# Fitting a minibinder to Gp37

The surface in question is a stretch of β-sheet on the Gp37 protein from Enterobacterales, together with neighbouring loops and a short helical turn. It offers our 69-residue minibinder a mixture of aromatic, aliphatic and polar side chains. Every structure and binding outcome we discuss comes from computational prediction, and none has been measured.

Target sequence: MAMSITIDILDGILNRLKEVHGRELAIEYFPEQPANYRLNHPVGAVLISYSRSSFATNEAIDSTWMNREMTIPLTLMFRQLHGKAGVIAYLDKLRLTLTGWIPPHCDVSLKPVSESFLAQNAGVWQYALDFTTKTNQIQADMGISPHLAYEDIP

Starting binder sequence: DLESLFFLFLFLRRFYQILGDEEFARRYRELKERLERFEEKGITEEEFKEIMEEAEKLLREMRRAMREQ

Co-folded model of the target and the binder:
């Protein structure tokens, strides 16, 4: 499994969000040391993380490739709940920005799977907005090459 | 400082939700209850250090569990 592919996907999402929302929000990776994190932005921040992948195989496809479904949690930290600068409005905007957009190395666009209120504390409203996408490590059968040793994968 | 502790708790909650692990959720709630009791009476420096240390230990365990997935 190539760690650089996952990093490229996360960087792609970070950059996409910065392009569309970076003048209005802080766009960052999830903090490695949460006790040191502070919301310094007057509106809010979007924190990007990677939680897990599920690998699916079936008899039809387990000989050449494997589906990897990735879960990409976004954590939203906002100063207001309501209004045009509130987290409710930005949940809609962020969902629209990423839904239908295909990250690097992915075969499908990002798809939202859940959003929820997490907490309000220290003057900050915290929400979750979670996405999935899929990547495949396909050695395309570009003809009949059935006797090539399929490489250790994946 | 107390603000560091509050942000640590916000992220602990997010971590156990991401992991989907009931044991971590239980441990988080226990720590949160202790913090809430201290807030009612005022927290001492010793109590603050104890909760901070336990919260950081819990965070390290959650991060280890995440890497093993």
């Amino acid at each position: 499994m190539a760690m650089s592919i996952t990093i490229d996907i996360l960087d792609g999402i970070l950059n996409r969000l910065k392009e569309v929302h970076g003048r209005e929000l802080a766009i960052e990776y999830f903090p490695e040391q949460p006790a040191n994190y502070r919301l310094n932005h007057p509106v809010g921040a979007v924190l990007i993380s990677y939680s897990r992948s599920s690998f699916a195989t079936n008899e039809a496809i387990d000989s050449t490739w494997m589906n990897r479904e990735m879960t990409i949690p976004l954590t939203l930290m906002f100063r207001q709940l309501h209004g045009k600068a509130g987290v409710i409005a930005y949940l809609d905007k962020l969902r629209l920005t990423l839904t239908g957009w295909i990250p690097p190395h992915c075969d499908v666009s990002l798809k939202p799977v859940s959003e929820s209120f997490l907490a309000q504390n220290a003057g900050v409203w915290q929400y979750a907005l979670d996405f999935t996408t899929k990547t495949n490590q396909i050695q395309a059968d570009m003809g009949i090459s059935p006797h090539l040793a399929y490489e250790d994968i994946p | 400082d107390l603000e560091s502790l509050f942000f640590l708790f916000l992220f602990l909650r997010r971590f156990y939700q991401i992991l989907g692990d009931e044991e971590f959720a239980r441990r988080y709630r226990e720590l949160k209850e202790r913090l809430e009791r201290f807030e009612e009476k005022g927290i001492t420096e010793e109590e603050f250090k104890e909760i901070m240390e336990e919260a950081e230990k819990l965070l390290r365990e959650m991060r280890r569990a995440m890497r093993e997935q």

Each variant is built from the best design so far and compared with it.

## Helix 3 and the later turns of helix 1

The starting binder cannot be placed reliably on the target, so we have no contacts for its helix 3 residues Arg63 and Met66. Do R63M and M66F together make the association less stable?

No, it is predicted to become more stable, and we keep both. A defined pose emerges, with Met63 against target Pro34 and Phe66 against target Ser51. A nonpolar methionine plausibly suits the proline ring, but we cannot credit either mutation alone.

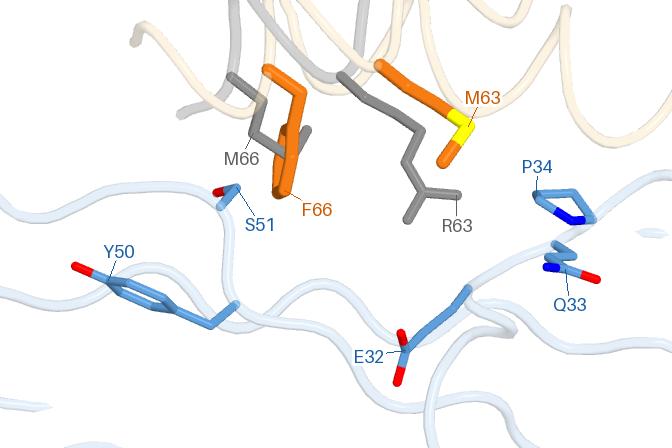
R63M and M66F near target Glu32, Pro34 and Ser51, with old side chains in gray, new ones in orange and target residues in blue. Throughout, dashed lines are the polar contacts of just the one model drawn; a bond that most other predictions lack is treated as absent in the text.

Binder Phe15 rests on target Phe30 and Pro34, and binder Phe66 on target Ser51. Is F15Q with F66Y favourable or unfavourable for binding?

Unfavourable, by prediction, and the pose becomes uncertain. Both mutations add polarity, which may be costly to bury, though their effects cannot be separated.

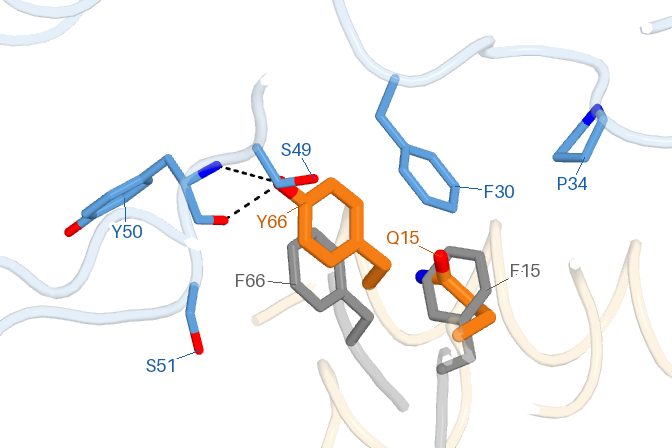
F15Q and F66Y with target Phe30, Pro34 and Ser51.

Binder Leu19 only grazes target Arg52. Does L19Q bring stronger binding than the best design so far?

No, predicted binding weakens greatly, and no reliable pose remains. So slight a contact does not explain so large a loss.

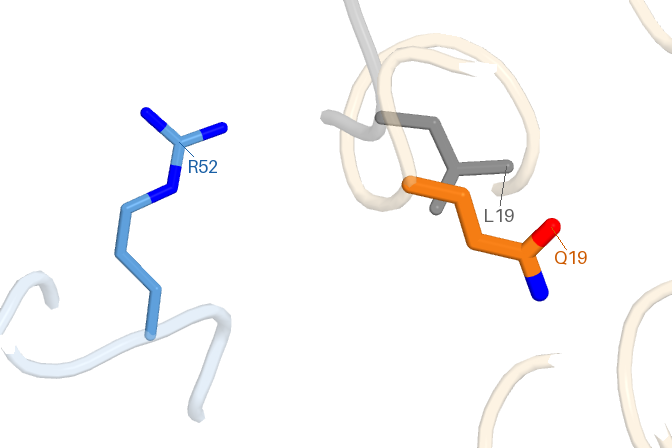
L19Q beside target Arg52.

Binder Arg13 lies against target Leu118. Does R13K affect how the binder binds?

It seems to: modelled binding weakens, and the placement becomes doubtful. Lysine keeps the positive charge, so arginine's reach or flat guanidinium group may be what counts.

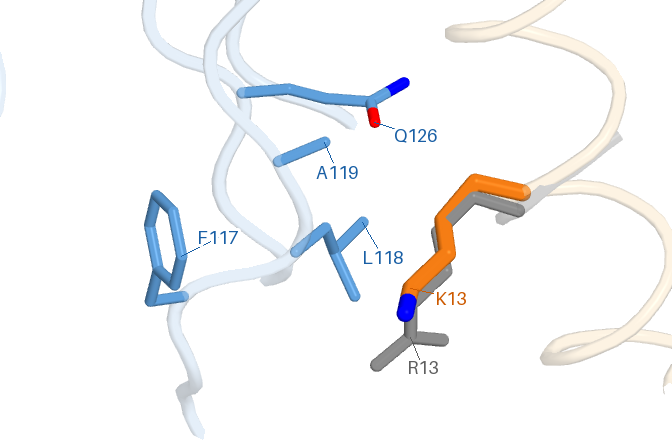
R13K near target Leu118, Ala119 and Gln126.

## The two ends of helix 1

Binder Ser4 hydrogen-bonds to target Arg38. How would binding shift with S4Q?

It is predicted to stay about the same, so we keep serine. Gln4 packs against Arg38 in place of the hydrogen bond, and binder Leu59 gains contact with target Ala35, perhaps an even trade.

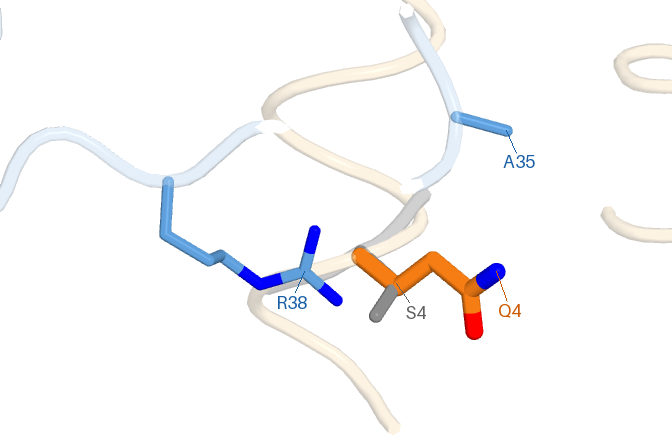
S4Q with target Ala35 and Arg38.

Return to binder Leu19, at the fringe of target Arg52. Would you call L19M enhancing, neutral or detrimental for affinity?

Detrimental, in the prediction, with no dependable pose. Since both glutamine and nonpolar methionine fall short, leucine's branched shape may support the binder's own fold.

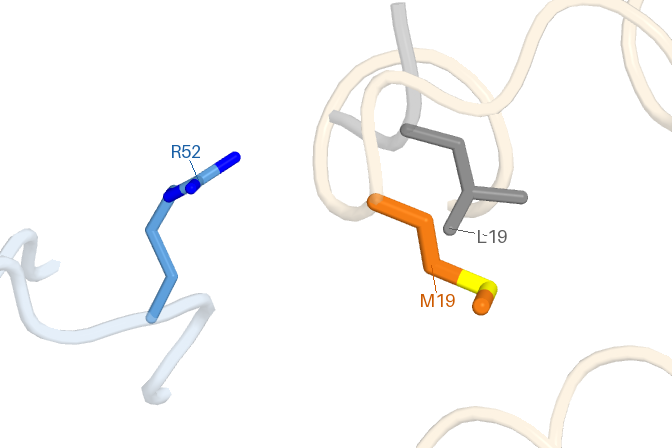
L19M beside target Arg52.

## Helix 1 across the sheet

Consider binder Arg13 again, resting on target Leu118. Does R13Q make the association less stable?

Yes, computed stability falls, and the binder's position is unresolved. Like lysine, glutamine may cover the leucine less well than arginine does.

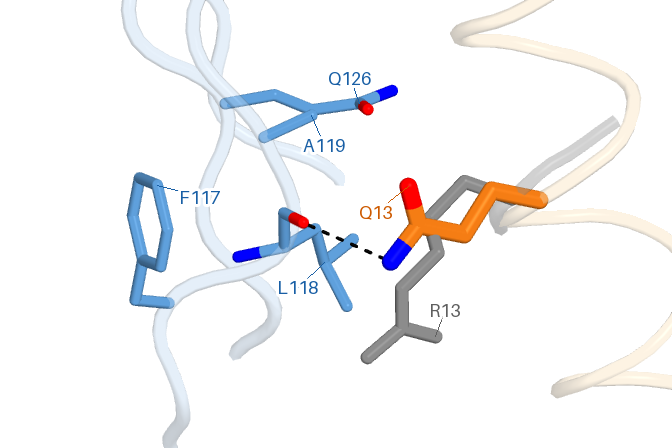
R13Q near target Leu118, Ala119 and Gln126.

Binder Ile18 touches target Pro73 and makes a backbone hydrogen bond to target Arg52. Is I18V, which removes a single carbon, favourable or unfavourable?

It is predicted to be strongly unfavourable, leaving no trustworthy pose. Valine has the same backbone groups, so we might infer that isoleucine's extra reach toward the proline helps seat the helix.

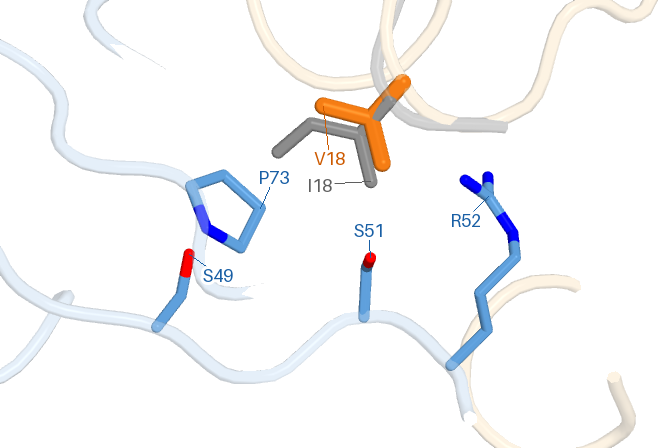
I18V, overlaid on the earlier design's pose, with target Arg52 and Pro73.

Binder Phe6 leans on target Asn121 and Ala122. Binder Arg14 contacts target Phe30, Thr75, Leu118 and Ala128, hydrogen-bonds to Thr75 and the Leu74 backbone, and forms a salt bridge with Asp130. Does F6Y with R14V bring stronger binding?

No, binding is predicted to be far weaker, and the pose is no longer clear. Valine cannot reproduce arginine's polar network, which is a likely cause, although F6Y may contribute.

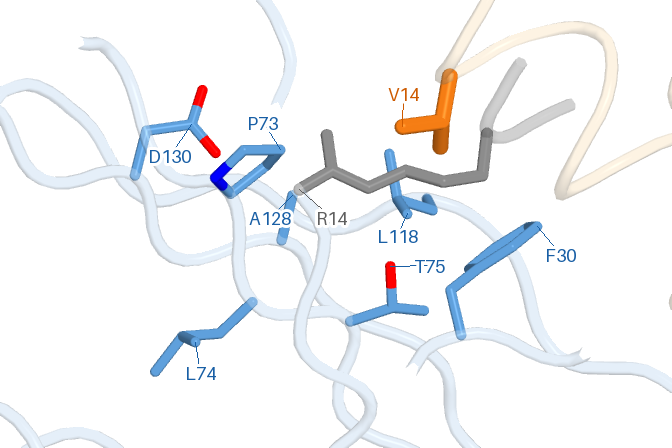
R14V among target Leu74, Thr75, Leu118 and Asp130.

Binder Leu10 sits against target Ala119, Asn121, Val124 and Gln126, with a backbone hydrogen bond to Gln126. Does L10F affect binding?

It seems to: predicted binding improves, and we carry it forward. Phe10 keeps those contacts and also reaches target Met77 and Gln120, suggesting that the ring fills space leucine leaves open. Meanwhile binder Phe7 gains contact with target Met77, and binder Arg14 loses contact with target Phe30.

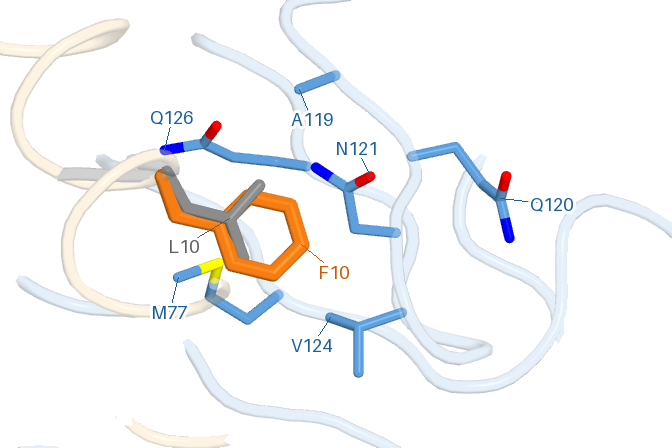
L10F among target Met77, Ala119, Gln120, Val124 and Gln126.

## Where the sheet meets the target's Phe30 loop

Binder Phe15 now rests on target Phe30 alone. How would binding shift with F15L?

It is expected to strengthen, and this variant becomes the best design so far. Leu15 still meets Phe30, binder Leu59 gains target Ala35, and binder Gln17 stops packing against target Leu118. A smaller nonpolar side chain may let the helices settle more comfortably.

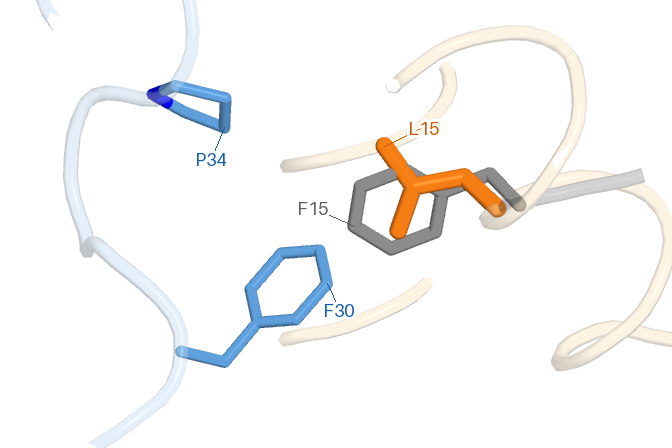
F15L with target Phe30 and Pro34.

Binder Arg14 retains its polar bonds to target Leu74, Thr75 and Asp130 and its packing against Thr75, Leu118 and Ala128. Is R14W enhancing, neutral or detrimental?

Severely detrimental to predicted affinity, with no credible pose. This time position 14 changes alone, and the result suggests that bulk cannot replace arginine's charge and hydrogen-bonding geometry.

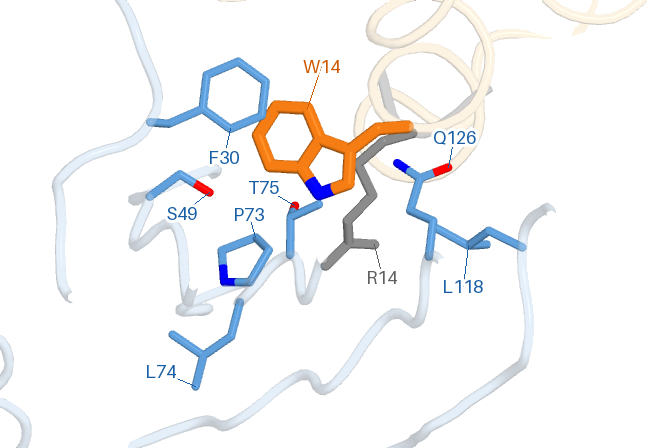
R14W, overlaid on the earlier design's pose, with target Phe30, Leu74, Thr75 and Leu118.

Binder Phe11 nestles among target Phe30, Pro31, Pro34, Tyr37, Leu47 and Met77, while binder Arg13 covers target Leu118. Do F11M and R13F make the association less stable?

Yes, much less stable in the model. Met11 loses target Leu47 and Met77, while Phe13 still touches Leu118. Binder Arg14 also loses Leu118, and binder Gln17 loses its hydrogen bond to target Ser116. An underfilled pocket is plausible, but either mutation could be responsible.

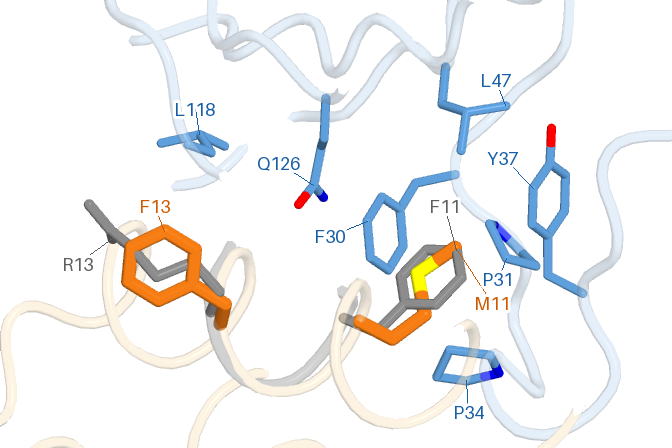
F11M and R13F with target Phe30, Tyr37, Leu47 and Leu118.

## Around target Tyr37 and Met77

Binder Phe7 lies along target Tyr37, Arg38 and Leu39, and binder Arg14 holds its network around target Thr75 and Asp130. Is F7Q with R14W favourable or unfavourable?

Highly unfavourable, by prediction, and the binder has no settled placement. R14W alone already does great harm, so we learn little about glutamine at position 7.

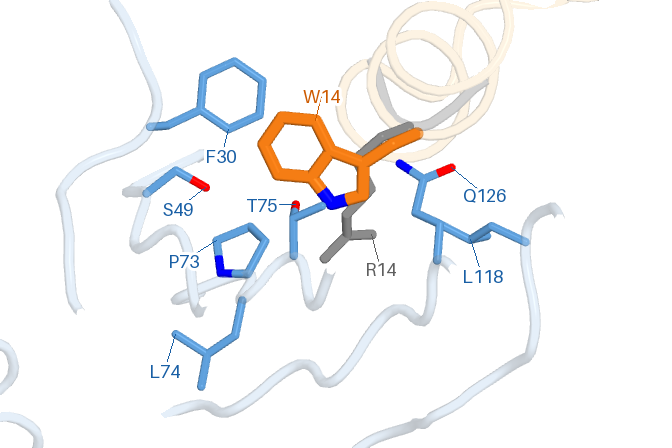
R14W from this variant, overlaid on the earlier design's pose, near target Leu74, Thr75 and Leu118.

Binder Phe11 fills the pocket running from target Phe30 to Leu47 and Met77, and binder Arg67, on helix 3, just brushes target Glu32. Does F11Y with R67H bring stronger binding?

No, computed binding weakens sharply. His67 packs against Glu32, but Tyr11 keeps only target Phe30, Pro34 and Tyr37. Binder Phe7 trades target Tyr37 and Leu39 for Asn121 and Val124, and binder Glu3 replaces Phe6 against target Ala122. The new hydroxyl may fit poorly in a nonpolar pocket and displace the helix, though we cannot exclude an effect of R67H.

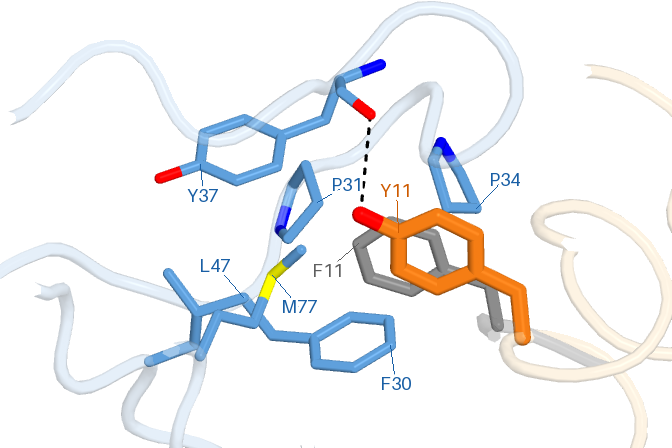
F11Y among target Phe30, Pro31, Tyr37, Leu47 and Met77.

Binder Phe10 spans target Met77 and the hairpin from Ala119 to Gln126, while binder Met63 touches target Glu32 and Pro34. Does F10I with M63Q affect binding?

It appears to: predicted binding drops steeply, and the pose becomes unreliable. Both mutations could reduce nonpolar packing, and we cannot divide the loss between them.

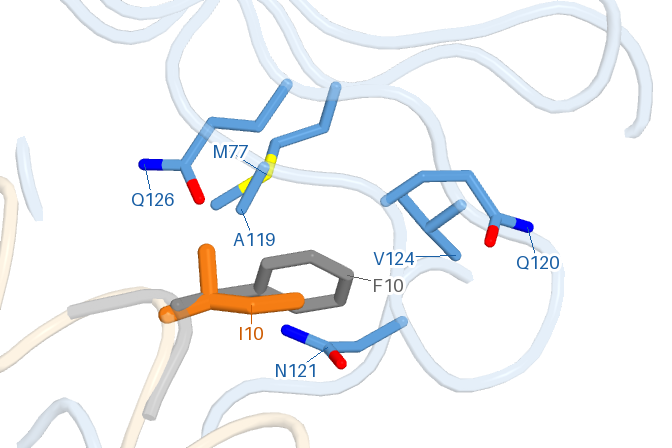
F10I among target Met77, Ala119, Val124 and Gln126.

Look again at binder Phe7, against target Tyr37, Arg38 and Leu39. How would binding shift with F7Y?

It is predicted to strengthen, and we keep the mutation. Tyr7 packs against target Tyr37, Arg38 and Met77 and hydrogen-bonds to the Leu39 backbone, while binder Phe11 gives up Met77. The likely advantage is that this hydroxyl finds a polar partner while the ring stays packed.

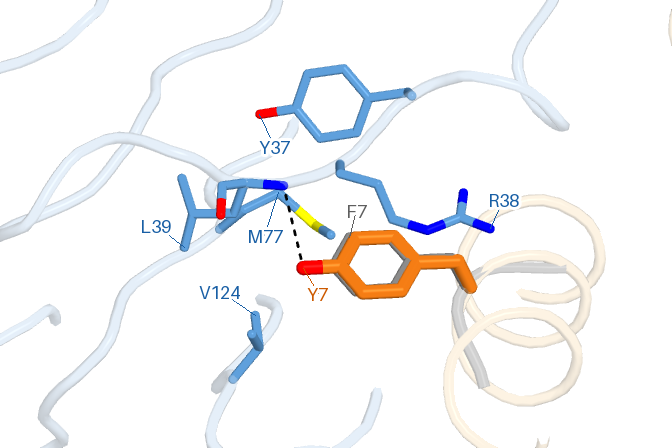
F7Y with target Tyr37, Arg38, Leu39 and Met77.

## The whole interface

The best design overall carries F7Y, L10F, F15L, R63M and M66F. Its interface is confidently modelled, and it is predicted to bind far better than the starting design.

Final binder sequence: DLESLFYLFFFLRRLYQILGDEEFARRYRELKERLERFEEKGITEEEFKEIMEEAEKLLREMMRAFREQ

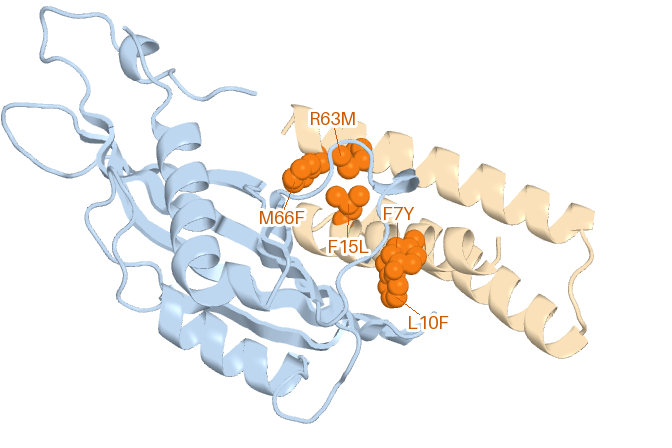
The final complex, with the target in pale blue, the binder in pale orange and side chains that differ from the start as orange spheres.

So what does this target want? The predictions favour an interface carried mainly by binder helix 1 and its aromatic cluster: tyrosine at 7 to reach the target's Leu39 backbone, phenylalanine at 10 across target Met77 and the hairpin, and phenylalanine at 11 in the pocket by target Phe30 and Leu47. They favour arginine at 14 for target Thr75 and Asp130, arginine at 13 over target Leu118, leucine at 15 and 19, and isoleucine at 18. On helix 3, Met63 and Phe66 are favoured as a pair, while position 4 of helix 1 accepts serine or glutamine.

The predictions argue against hydrophobic replacements for binder Arg14 and, less certainly because those mutations come paired with others, against methionine or tyrosine at 11 and isoleucine at 10. They also warn against assuming that a conservative mutation is harmless, since R13K, I18V and L19M each weaken modelled binding.